Target: DUF3363 domain-containing protein, from Erythrobacteraceae (the sequence may be one domain of it).

Target sequence: MISTSRLKKAKLLSLGILVTGLTVSTAQAPLQAKQKDDNHYLQELRTCQAETQADERLACFDKAANALVNAADSGDLTIVDREKVRDTRRKLFGFSIPDFGIFGGHVKDRKEENEFKQLDTTIAKVRYGPRGSLILTTQEGAVWEISDAPTRLRSIRAGQKLEIRKGVLNSYFLRINGQPGVKGQRIG

Starting binder, a 64-residue minibinder: MEFFSREMAERFDRRVTPFFREMKRRVKRLGGEERRRARERVDNMQDEAYDFLQFINPDSERRQ

Predicted complex (target, then binder):
């Protein structure tokens, strides 16, 4: 989805008070997910919908439908439920895996765009790690670490709300119960 | 409904493999129980990514 030579770095979002490295970025243009209709099968069907001559319209739809069915039968195309894609995105959130547009090929509404940038979840388990780190397990089973946890986080507990927002350069910020965010990383 | 072409799935596969190889390399620099737990988590993460890859490209072979 990202055009290689025409786009500058993604627009930088400042998420937390503890991220002192989030200075004003001079990144030129925000990273724009170039709107691309990757599904030419739908475009062929759309073309047929505009045809007004009955015989030509039928032939158009027959050809377009056969192409779609053949692609699906051959495995050149796989059709999946959007909810399955969203579920997988939530399971992989925070691993900073380059997706190259596979999870957000067409971001058509604000809710879907938000789910790409942040995860809203609940703390299932809290543990202390070495050197005063804080280890959180989410309801999805994901494990997050806050390496330099402020003392105010010593009172957090299971059941509290956790918002994890993607920052710049694959950084992540964790807001617990609406408090100011702290930098964290997914470790599992 | 989302459509996934074979090309999109193969592009994802080519980028995911070196990412997990690097993660496993980093795990080897840990010691003791921390290394074991980190390896298990990286393996679980890889399994989730490849399960999705197999779901969108069922003809592909699972990667190690």
């Amino acid at each position: 989805m990202i055009s290689t030579s025409r786009l500058k770095k993604a627009k930088l979002l400042s998420l937390g008070i503890l991220v002192t490295g989030l200075t004003v970025s001079t990144a030129q243009a925000p990273l724009q997910a170039k709107q691309k209709d990757d599904n030419h099968y739908l475009q062929e069907l759309r073309t047929c919908q505009a045809e007004t001559q009955a015989d030509e319209r039928l032939a158009c739809f027959d050809k377009a439908a056969n192409a779609l069915v053949n692609a699906a039968d051959s495995g050149d195309l796989t059709i999946v439920d959007r909810e399955k894609v969203r579920d997988t995105r939530r399971k992989l959130f925070g691993f900073s895996i380059p997706d190259f547009g596979i999870f957000g090929g067409h971001v058509k509404d604000r809710k879907e765009e938000n789910e790409f940038k942040q995860l809203d979840t609940t703390i299932a388990k809290v543990r202390y790690g070495p050197r005063g780190s804080l280890i959180l397990t989410t309801q999805e089973g994901a494990v997050w670490e806050i390496s330099d946890a402020p003392t105010r986080l010593r009172s957090i507990r299971a059941g509290q709300k956790l918002e994890i927002r993607k920052g710049v350069l694959n950084s992540y910020f964790l807001r617990i119960n609406g408090q100011p965010g702290v930098k964290g990383q997914r470790i599992g | 409904m989302e459509f996934f072409s074979r090309e999109m799935a193969e592009r994802f596969d080519r980028r995911v493999t070196p990412f997990f190889r690097e993660m496993k390399r980093r795990v080897k620099r840990l010691g003791g129980e921390e290394r074991r737990r980190a390896r298990e988590r990286v393996d679980n993460m890889q399994d989730e990514a490849y399960d999705f890859l197999q779901f969108i490209n069922p003809d592909s072979e699972r990667r190690q």

Every structure and outcome below was computed, not measured: none of these binders has been made or tested, and all statements about binding are predictions.

**Trial 1: positions 11, 52 and 55**

The first mutant combined three edits: R to L at position 11 in the binder's first helix, and F to Y at position 52 and F to L at position 55, both in its second. The model had not settled on a reliable placement for the starting binder, so the old residues' contacts were unknown. Predicted standing against the working design: matches it. The working design stayed as it was.

In the mutant's pose, Y52 lay against target T88, L92, I102 and F103, and L55 against V80 and K84, while L11 held no lasting contact. Y52 was still aromatic and L55 still hydrophobic, which may be why little changed.

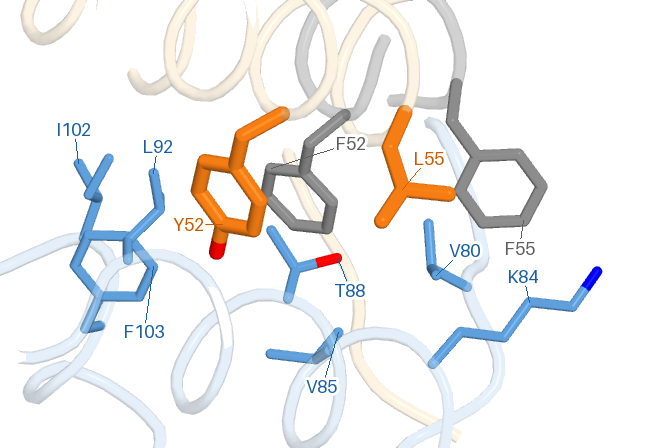
F to Y at position 52 and F to L at position 55, near target V80, K84, T88, L92, I102 and F103; old side chains are gray, new ones orange and target residues blue. The close-ups each come from a single predicted structure, whose polar contacts are dashed; the description keeps to bonds found in a majority of the models.

**Trial 2: positions 6 and 45**

This mutant carried R to F at position 6 in helix 1 and M to E at position 45 in helix 2. The old contacts were still unknown. Computed against the working design, the pair was negative for binding, and it was dropped.

The mutant had no trustworthy pose either, so contacts cannot explain the result, and the two edits cannot be separated.

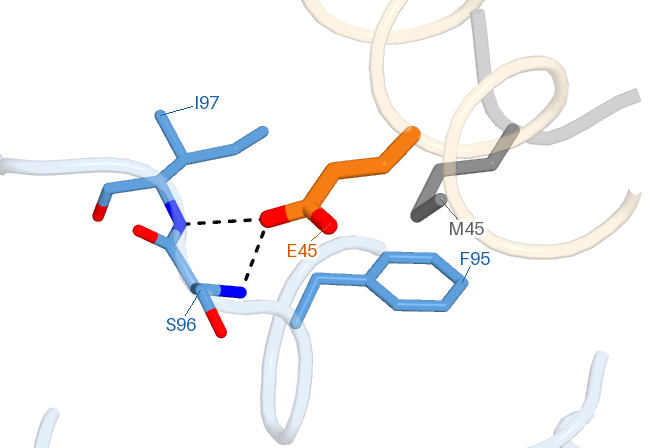
M to E at position 45, with target F95, S96 and I97.

**Trial 3: positions 48 and 55**

Both edits fell in helix 2: E to I at position 48 and F to Y at position 55. Again there were no reliable earlier contacts to compare. The prediction was a binder likely tighter than the working design, and both edits were carried forward.

I48 now rested on target K91 and L92, and Y55 on V80 and K84. A hydrophobic side chain plausibly suits L92 better than a charged one, though the share owed to Y55 is unknown.

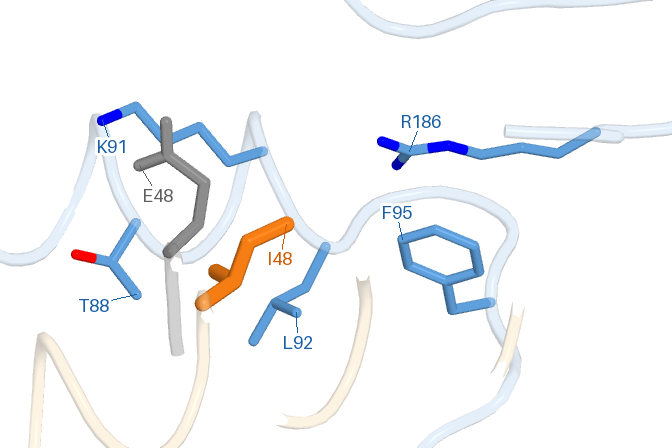
E to I at position 48, with target T88, K91, L92, F95 and R186.

**Trial 4: positions 4 and 8**

The edits were F to Y at position 4, in the binder's short strand, and M to Q at position 8, early in helix 1. F4 paired backbone to backbone with target T78 and packed against V80, V85 and I102; M8 only grazed I102. The predicted effect was affinity-enhancing, so Y4 and Q8 joined the working design.

Y4 kept every contact of F4, and its side chain added a hydrogen bond to the backbone of I102. Q8 packed more fully on I102. Tyrosine's hydroxyl, which phenylalanine lacks, probably helped, but the edits were not tested apart.

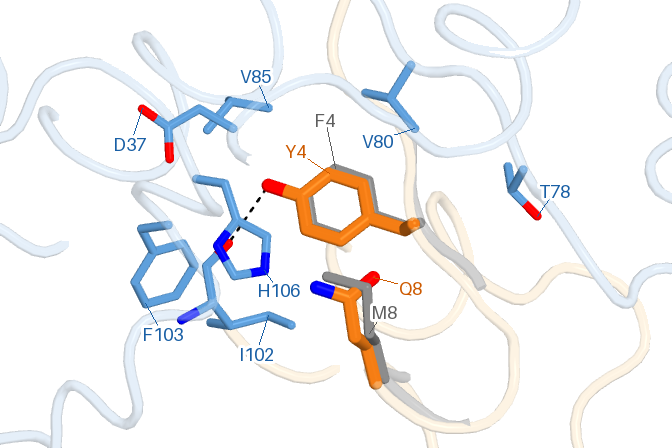
F to Y at position 4 and M to Q at position 8, around target T78, V80, V85 and I102.

**Trial 5: positions 48 and 55 again**

This mutant reversed two earlier edits: I to E at position 48 and Y to F at position 55. I48 had packed on target K91 and L92, and Y55 on V80 and K84. It was predicted to underperform the working design, which kept I48 and Y55.

E48 still touched K91 but lost L92, while F55 kept both of its partners. Elsewhere, F12 and V16 came away from F100, and D51 lost its salt bridge with K84. The lost hydrophobic contact at L92 is a likely contributor; the opposite charge of K91 evidently did not make up for it.

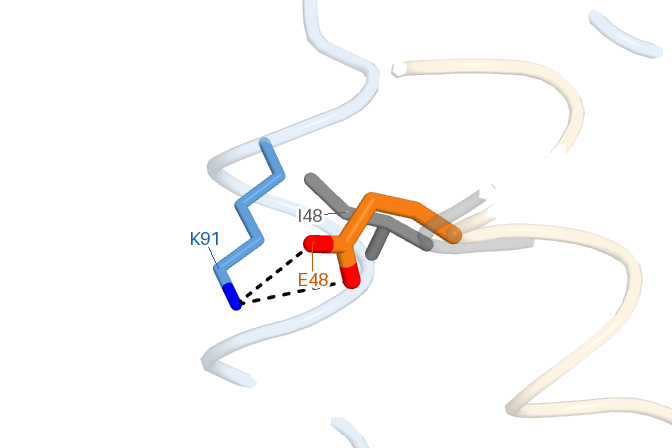
I to E at position 48 beside target K91, with the old binder laid onto the new pose.

**Trial 6: positions 1 and 59**

Here the edits were M to D at position 1, at the start of the chain, and D to S at position 59, in the loop after helix 2. M1 packed on target I79, V80 and D81; D59 made slight contact with S74 and G75. Computed against the working design, the pair was flat for binding, and neither edit was kept.

D1 held on to I79 but sat near the like-charged D81, and S59 touched nothing steadily. V16 also lost F100, and D51 its salt bridge with K84. These losses would suggest a weaker binder, so the contacts do not explain the even result.

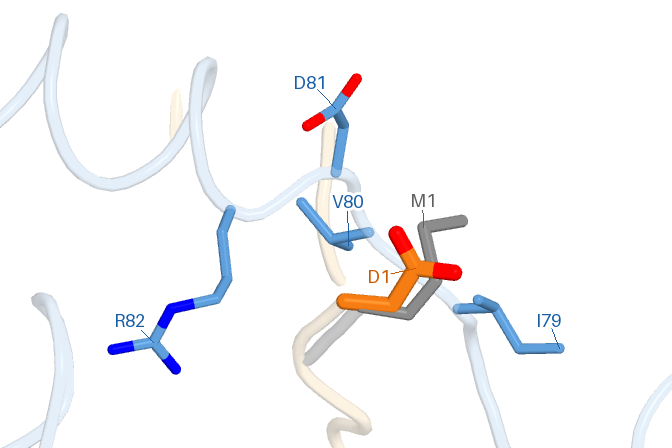
M to D at position 1 near target I79, V80, D81 and R82, with the old binder laid onto the new pose.

**Trial 7: positions 2 and 3**

Two neighbors in the strand changed: E to Y at position 2 and F to L at position 3. E2 paired with the backbone of target V80, packed on R82 and V85, and formed a salt bridge with R82. F3 packed on L77 and I79. The mutant was predicted likely to bind more tightly than the working design, and both edits were carried forward.

Y2 kept the backbone pairing and the packing, reached G104, and gained a hydrogen bond to E112 in place of the salt bridge. L3 kept only I79. Tyrosine's mix of aromatic surface and hydroxyl may have outweighed the lost charge pair, though L3's part is unclear.

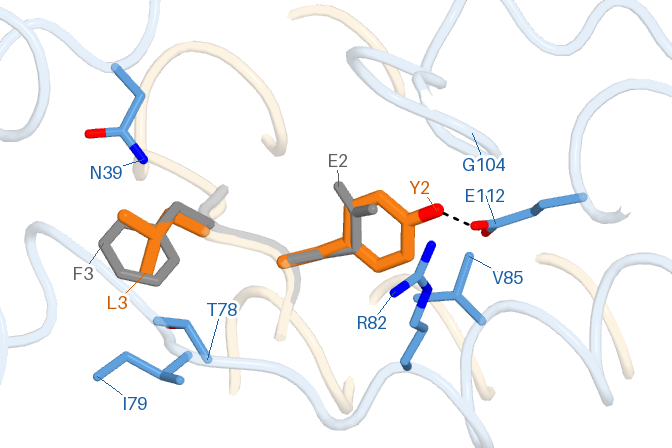
E to Y at position 2 and F to L at position 3, with target I79, R82, V85, G104 and E112.

**Trial 8: positions 6 and 45 again**

The edits were R to L at position 6 and M to K at position 45. R6 was heavily engaged: a salt bridge with target D76, backbone pairing to the same residue, and side-chain hydrogen bonds to the backbone of S74 and G75. M45 packed on F95 and I97. The predicted effect was affinity-reducing, and the working design stood.

L6 kept only the backbone pairing. K45 bonded to the backbone of K91 and packed on L92 and F95, but lost I97. Leucine cannot form a salt bridge with D76, a probable cost, though K45 may have added to it.

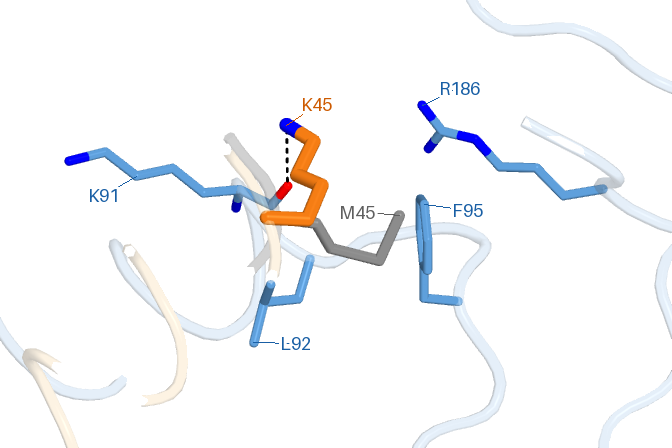
M to K at position 45 with target K91, L92, F95 and R186, the old binder laid onto the new pose.

**Trial 9: positions 8 and 49**

This mutant had Q to L at position 8 and A to Q at position 49, in the middle of helix 2. Q8 now packed on target D38, and A49 brushed I97. It was predicted to underperform the working design, and both edits were dropped.

L8 moved to I102, and Q49 found no steady partner. The whole pose shifted: F12 lost F103, F20 lost I97, and F52 exchanged K84 for I102. With so much moving at once, the cause cannot be assigned to either edit.

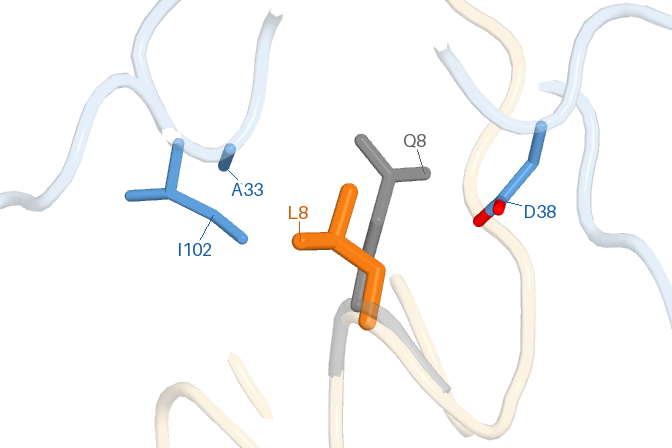
Q to L at position 8 with target A33, D38 and I102, the old binder laid onto the new pose.

**Trial 10: positions 20 and 45**

The edits were F to E at position 20, in helix 1, and M to I at position 45. F20 packed on target I97, and M45 on F95 and I97. Computed against the working design, the pair was negative for binding, and it was not kept.

E20 lost its contact altogether, and I45 kept F95 but not I97. A charged side chain is a poor match for hydrophobic I97, which may account for part of the drop.

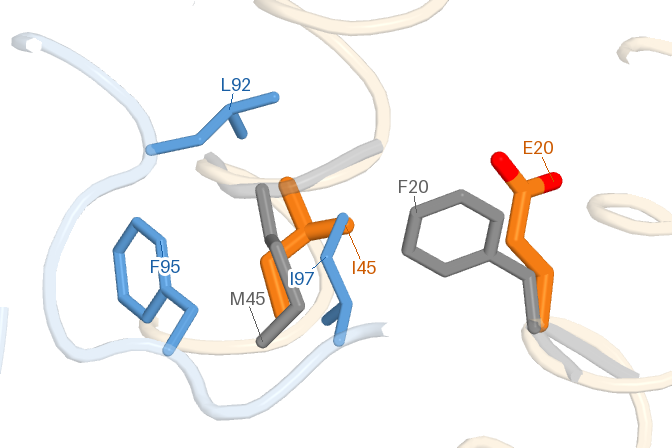
F to E at position 20 and M to I at position 45, with target L92, F95 and I97.

**Trial 11: positions 5 and 44**

This mutant carried S to T at position 5, in the strand, and N to K at position 44, in helix 2. S5 made slight contact with target D38, D76 and L77; N44 did the same with F95, R186 and G188. The prediction was a binder likely tighter than the working design, and both edits were carried forward.

K44 packed on F95 and G188, and its side chain bonded to the backbone of G141. T5's contacts stayed slight. The longer lysine probably helped by reaching G141, despite sitting near the like-charged R186.

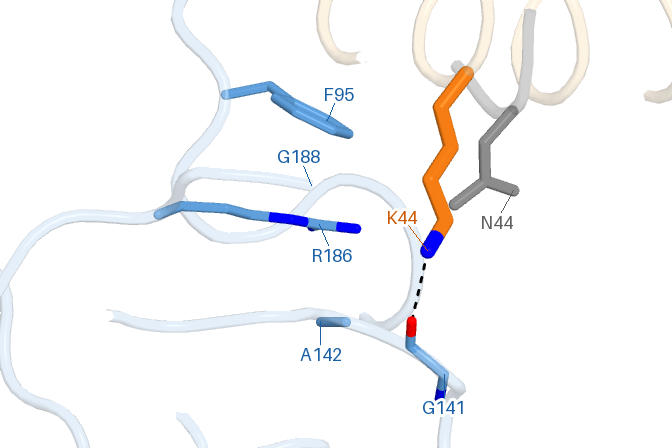
N to K at position 44, with target F95, G141, R186 and G188.

**Trial 12: positions 12, 40 and 49**

Three edits came together: F to L at position 12 in helix 1, and E to R at position 40 and A to T at position 49 in helix 2. F12 packed on target F100, I102 and F103, E40 had no steady contact, and A49 brushed I97. The predicted effect was affinity-enhancing, and all three were carried forward.

L12 packed on F100, G101 and I102, while R40 and T49 made only slight contacts. The pose shifted, bringing R15 into a hydrogen bond with the backbone of F100 and F19 onto F100, though Y4 lost V85 and I102 packing. The smaller leucine may have allowed a closer fit around F100, but no single edit can be credited.

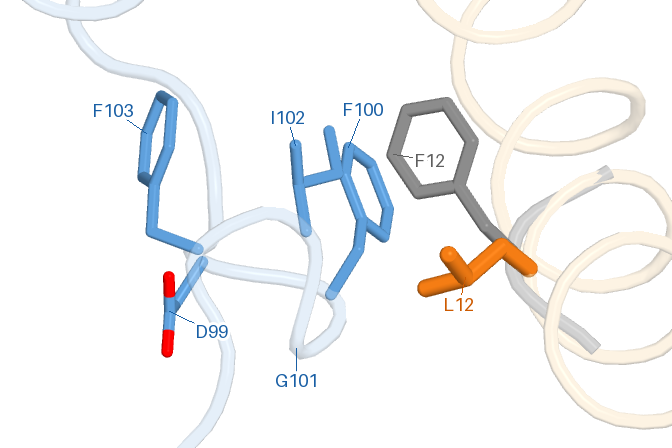
F to L at position 12, with target F100, G101, I102 and F103.

**Trial 13: positions 15 and 48**

The edits were R to Q at position 15 and I to G at position 48. R15 packed on target F100 and bonded to its backbone; I48 packed on K91 and L92. The mutant was predicted to underperform the working design, which was left unchanged.

Q15 kept the packing but not the hydrogen bond, and G48 made only slight contacts. D51 gained a salt bridge with K91. Glycine has no side chain to cover L92, a likely part of the loss.

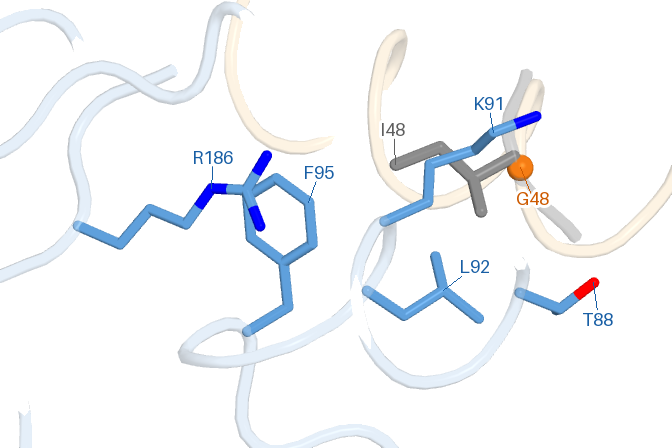
I to G at position 48, with target T88, K91, L92, F95 and R186.

**Trial 14: positions 6 and 48**

This mutant paired R to K at position 6 with I to E at position 48. R6 still held its salt bridge with target D76 and its bonds to the backbone of S74 and G75; I48 packed on K91 and L92. Computed against the working design, the pair was negative for binding, and it was dropped.

K6 kept the backbone pairing and packing at D76 but lost the salt bridge and the side-chain hydrogen bonds. E48 still touched K91 and L92. The pose shifted, and L12 left F100 and G101. Positive charge alone seems not to replace arginine at position 6, though E48 may share the blame.

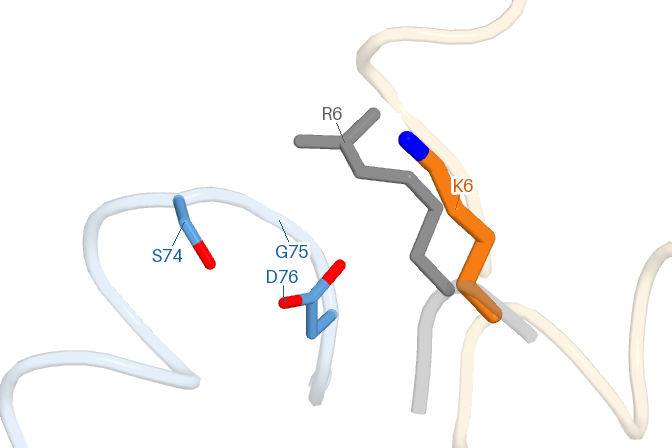
R to K at position 6, with target S74, G75 and D76.

**Trial 15: positions 1 and 56**

The edits were M to R at position 1 and I to N at position 56, near the end of helix 2. M1 packed on target I79 and D81; I56 packed on V80, and its backbone bonded to T78. The mutant was predicted likely to bind far more loosely than the working design, and neither edit was kept.

R1 kept only I79, and N56 kept V80 but lost the bond to T78. The pose shifted, costing Y4 its bond to I102 and R6 its bond to S74. Polar asparagine probably suits V80 less well than isoleucine, but the edits were not separated.

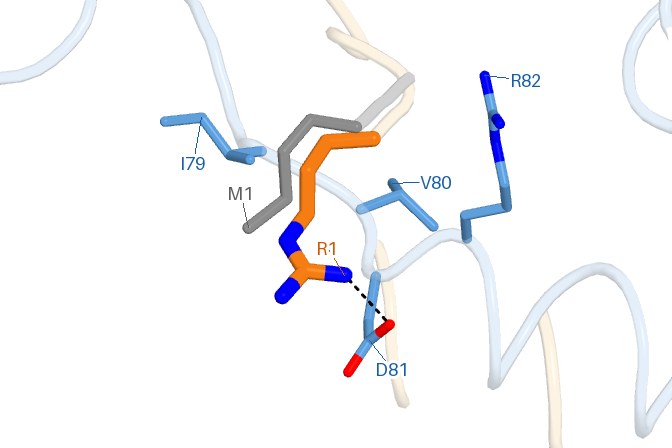
M to R at position 1, with target I79, V80, D81 and R82.

**The final design and what this target wants**

The best design overall was the one produced in trial 12, predicted to be far better than the start and modelled with a confident interface.

Final sequence: MYLYTREQAERLDRRVTPFFREMKRRVKRLGGEERRRARRRVDKMQDITYDFLQYINPDSERRQ

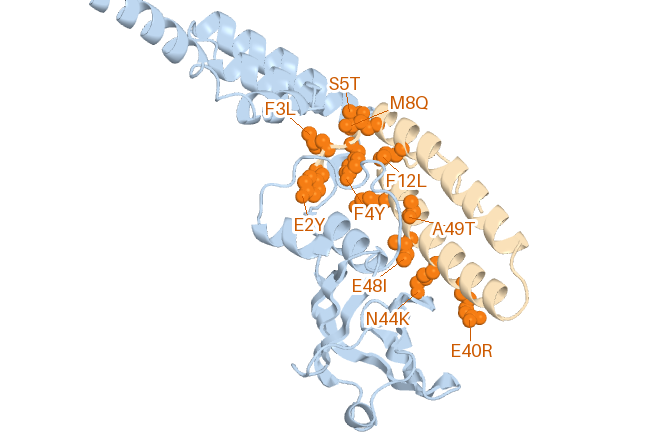
The whole final complex, target pale blue and binder pale orange, with side chains that differ from the start shown as orange spheres.

The predictions favor a binder strand that pairs with target T78 and V80, with tyrosines at positions 2 and 4 to add hydrogen bonds at E112 and I102. They favor arginine at position 6, facing D76: phenylalanine, leucine and lysine there all came in losing pairs.

In helix 2, they favor a hydrophobic residue at position 48 against L92; glutamate and glycine there always accompanied a loss. Methionine at position 45 covers F95 and I97, and glutamate, lysine and isoleucine all did worse in combination. Lysine at position 44 looks useful for reaching G141, and isoleucine is the safer choice at position 56.

In helix 1, leucine at position 12 and arginine at position 15 serve the F100 region. Position 55 is more tolerant: phenylalanine and tyrosine made the same contacts, and leucine was part of an even result.

The main things to avoid are charge at positions 20 and 48 and the loss of arginine at position 6. Since every trial combined edits, these remain leanings, best checked one change at a time.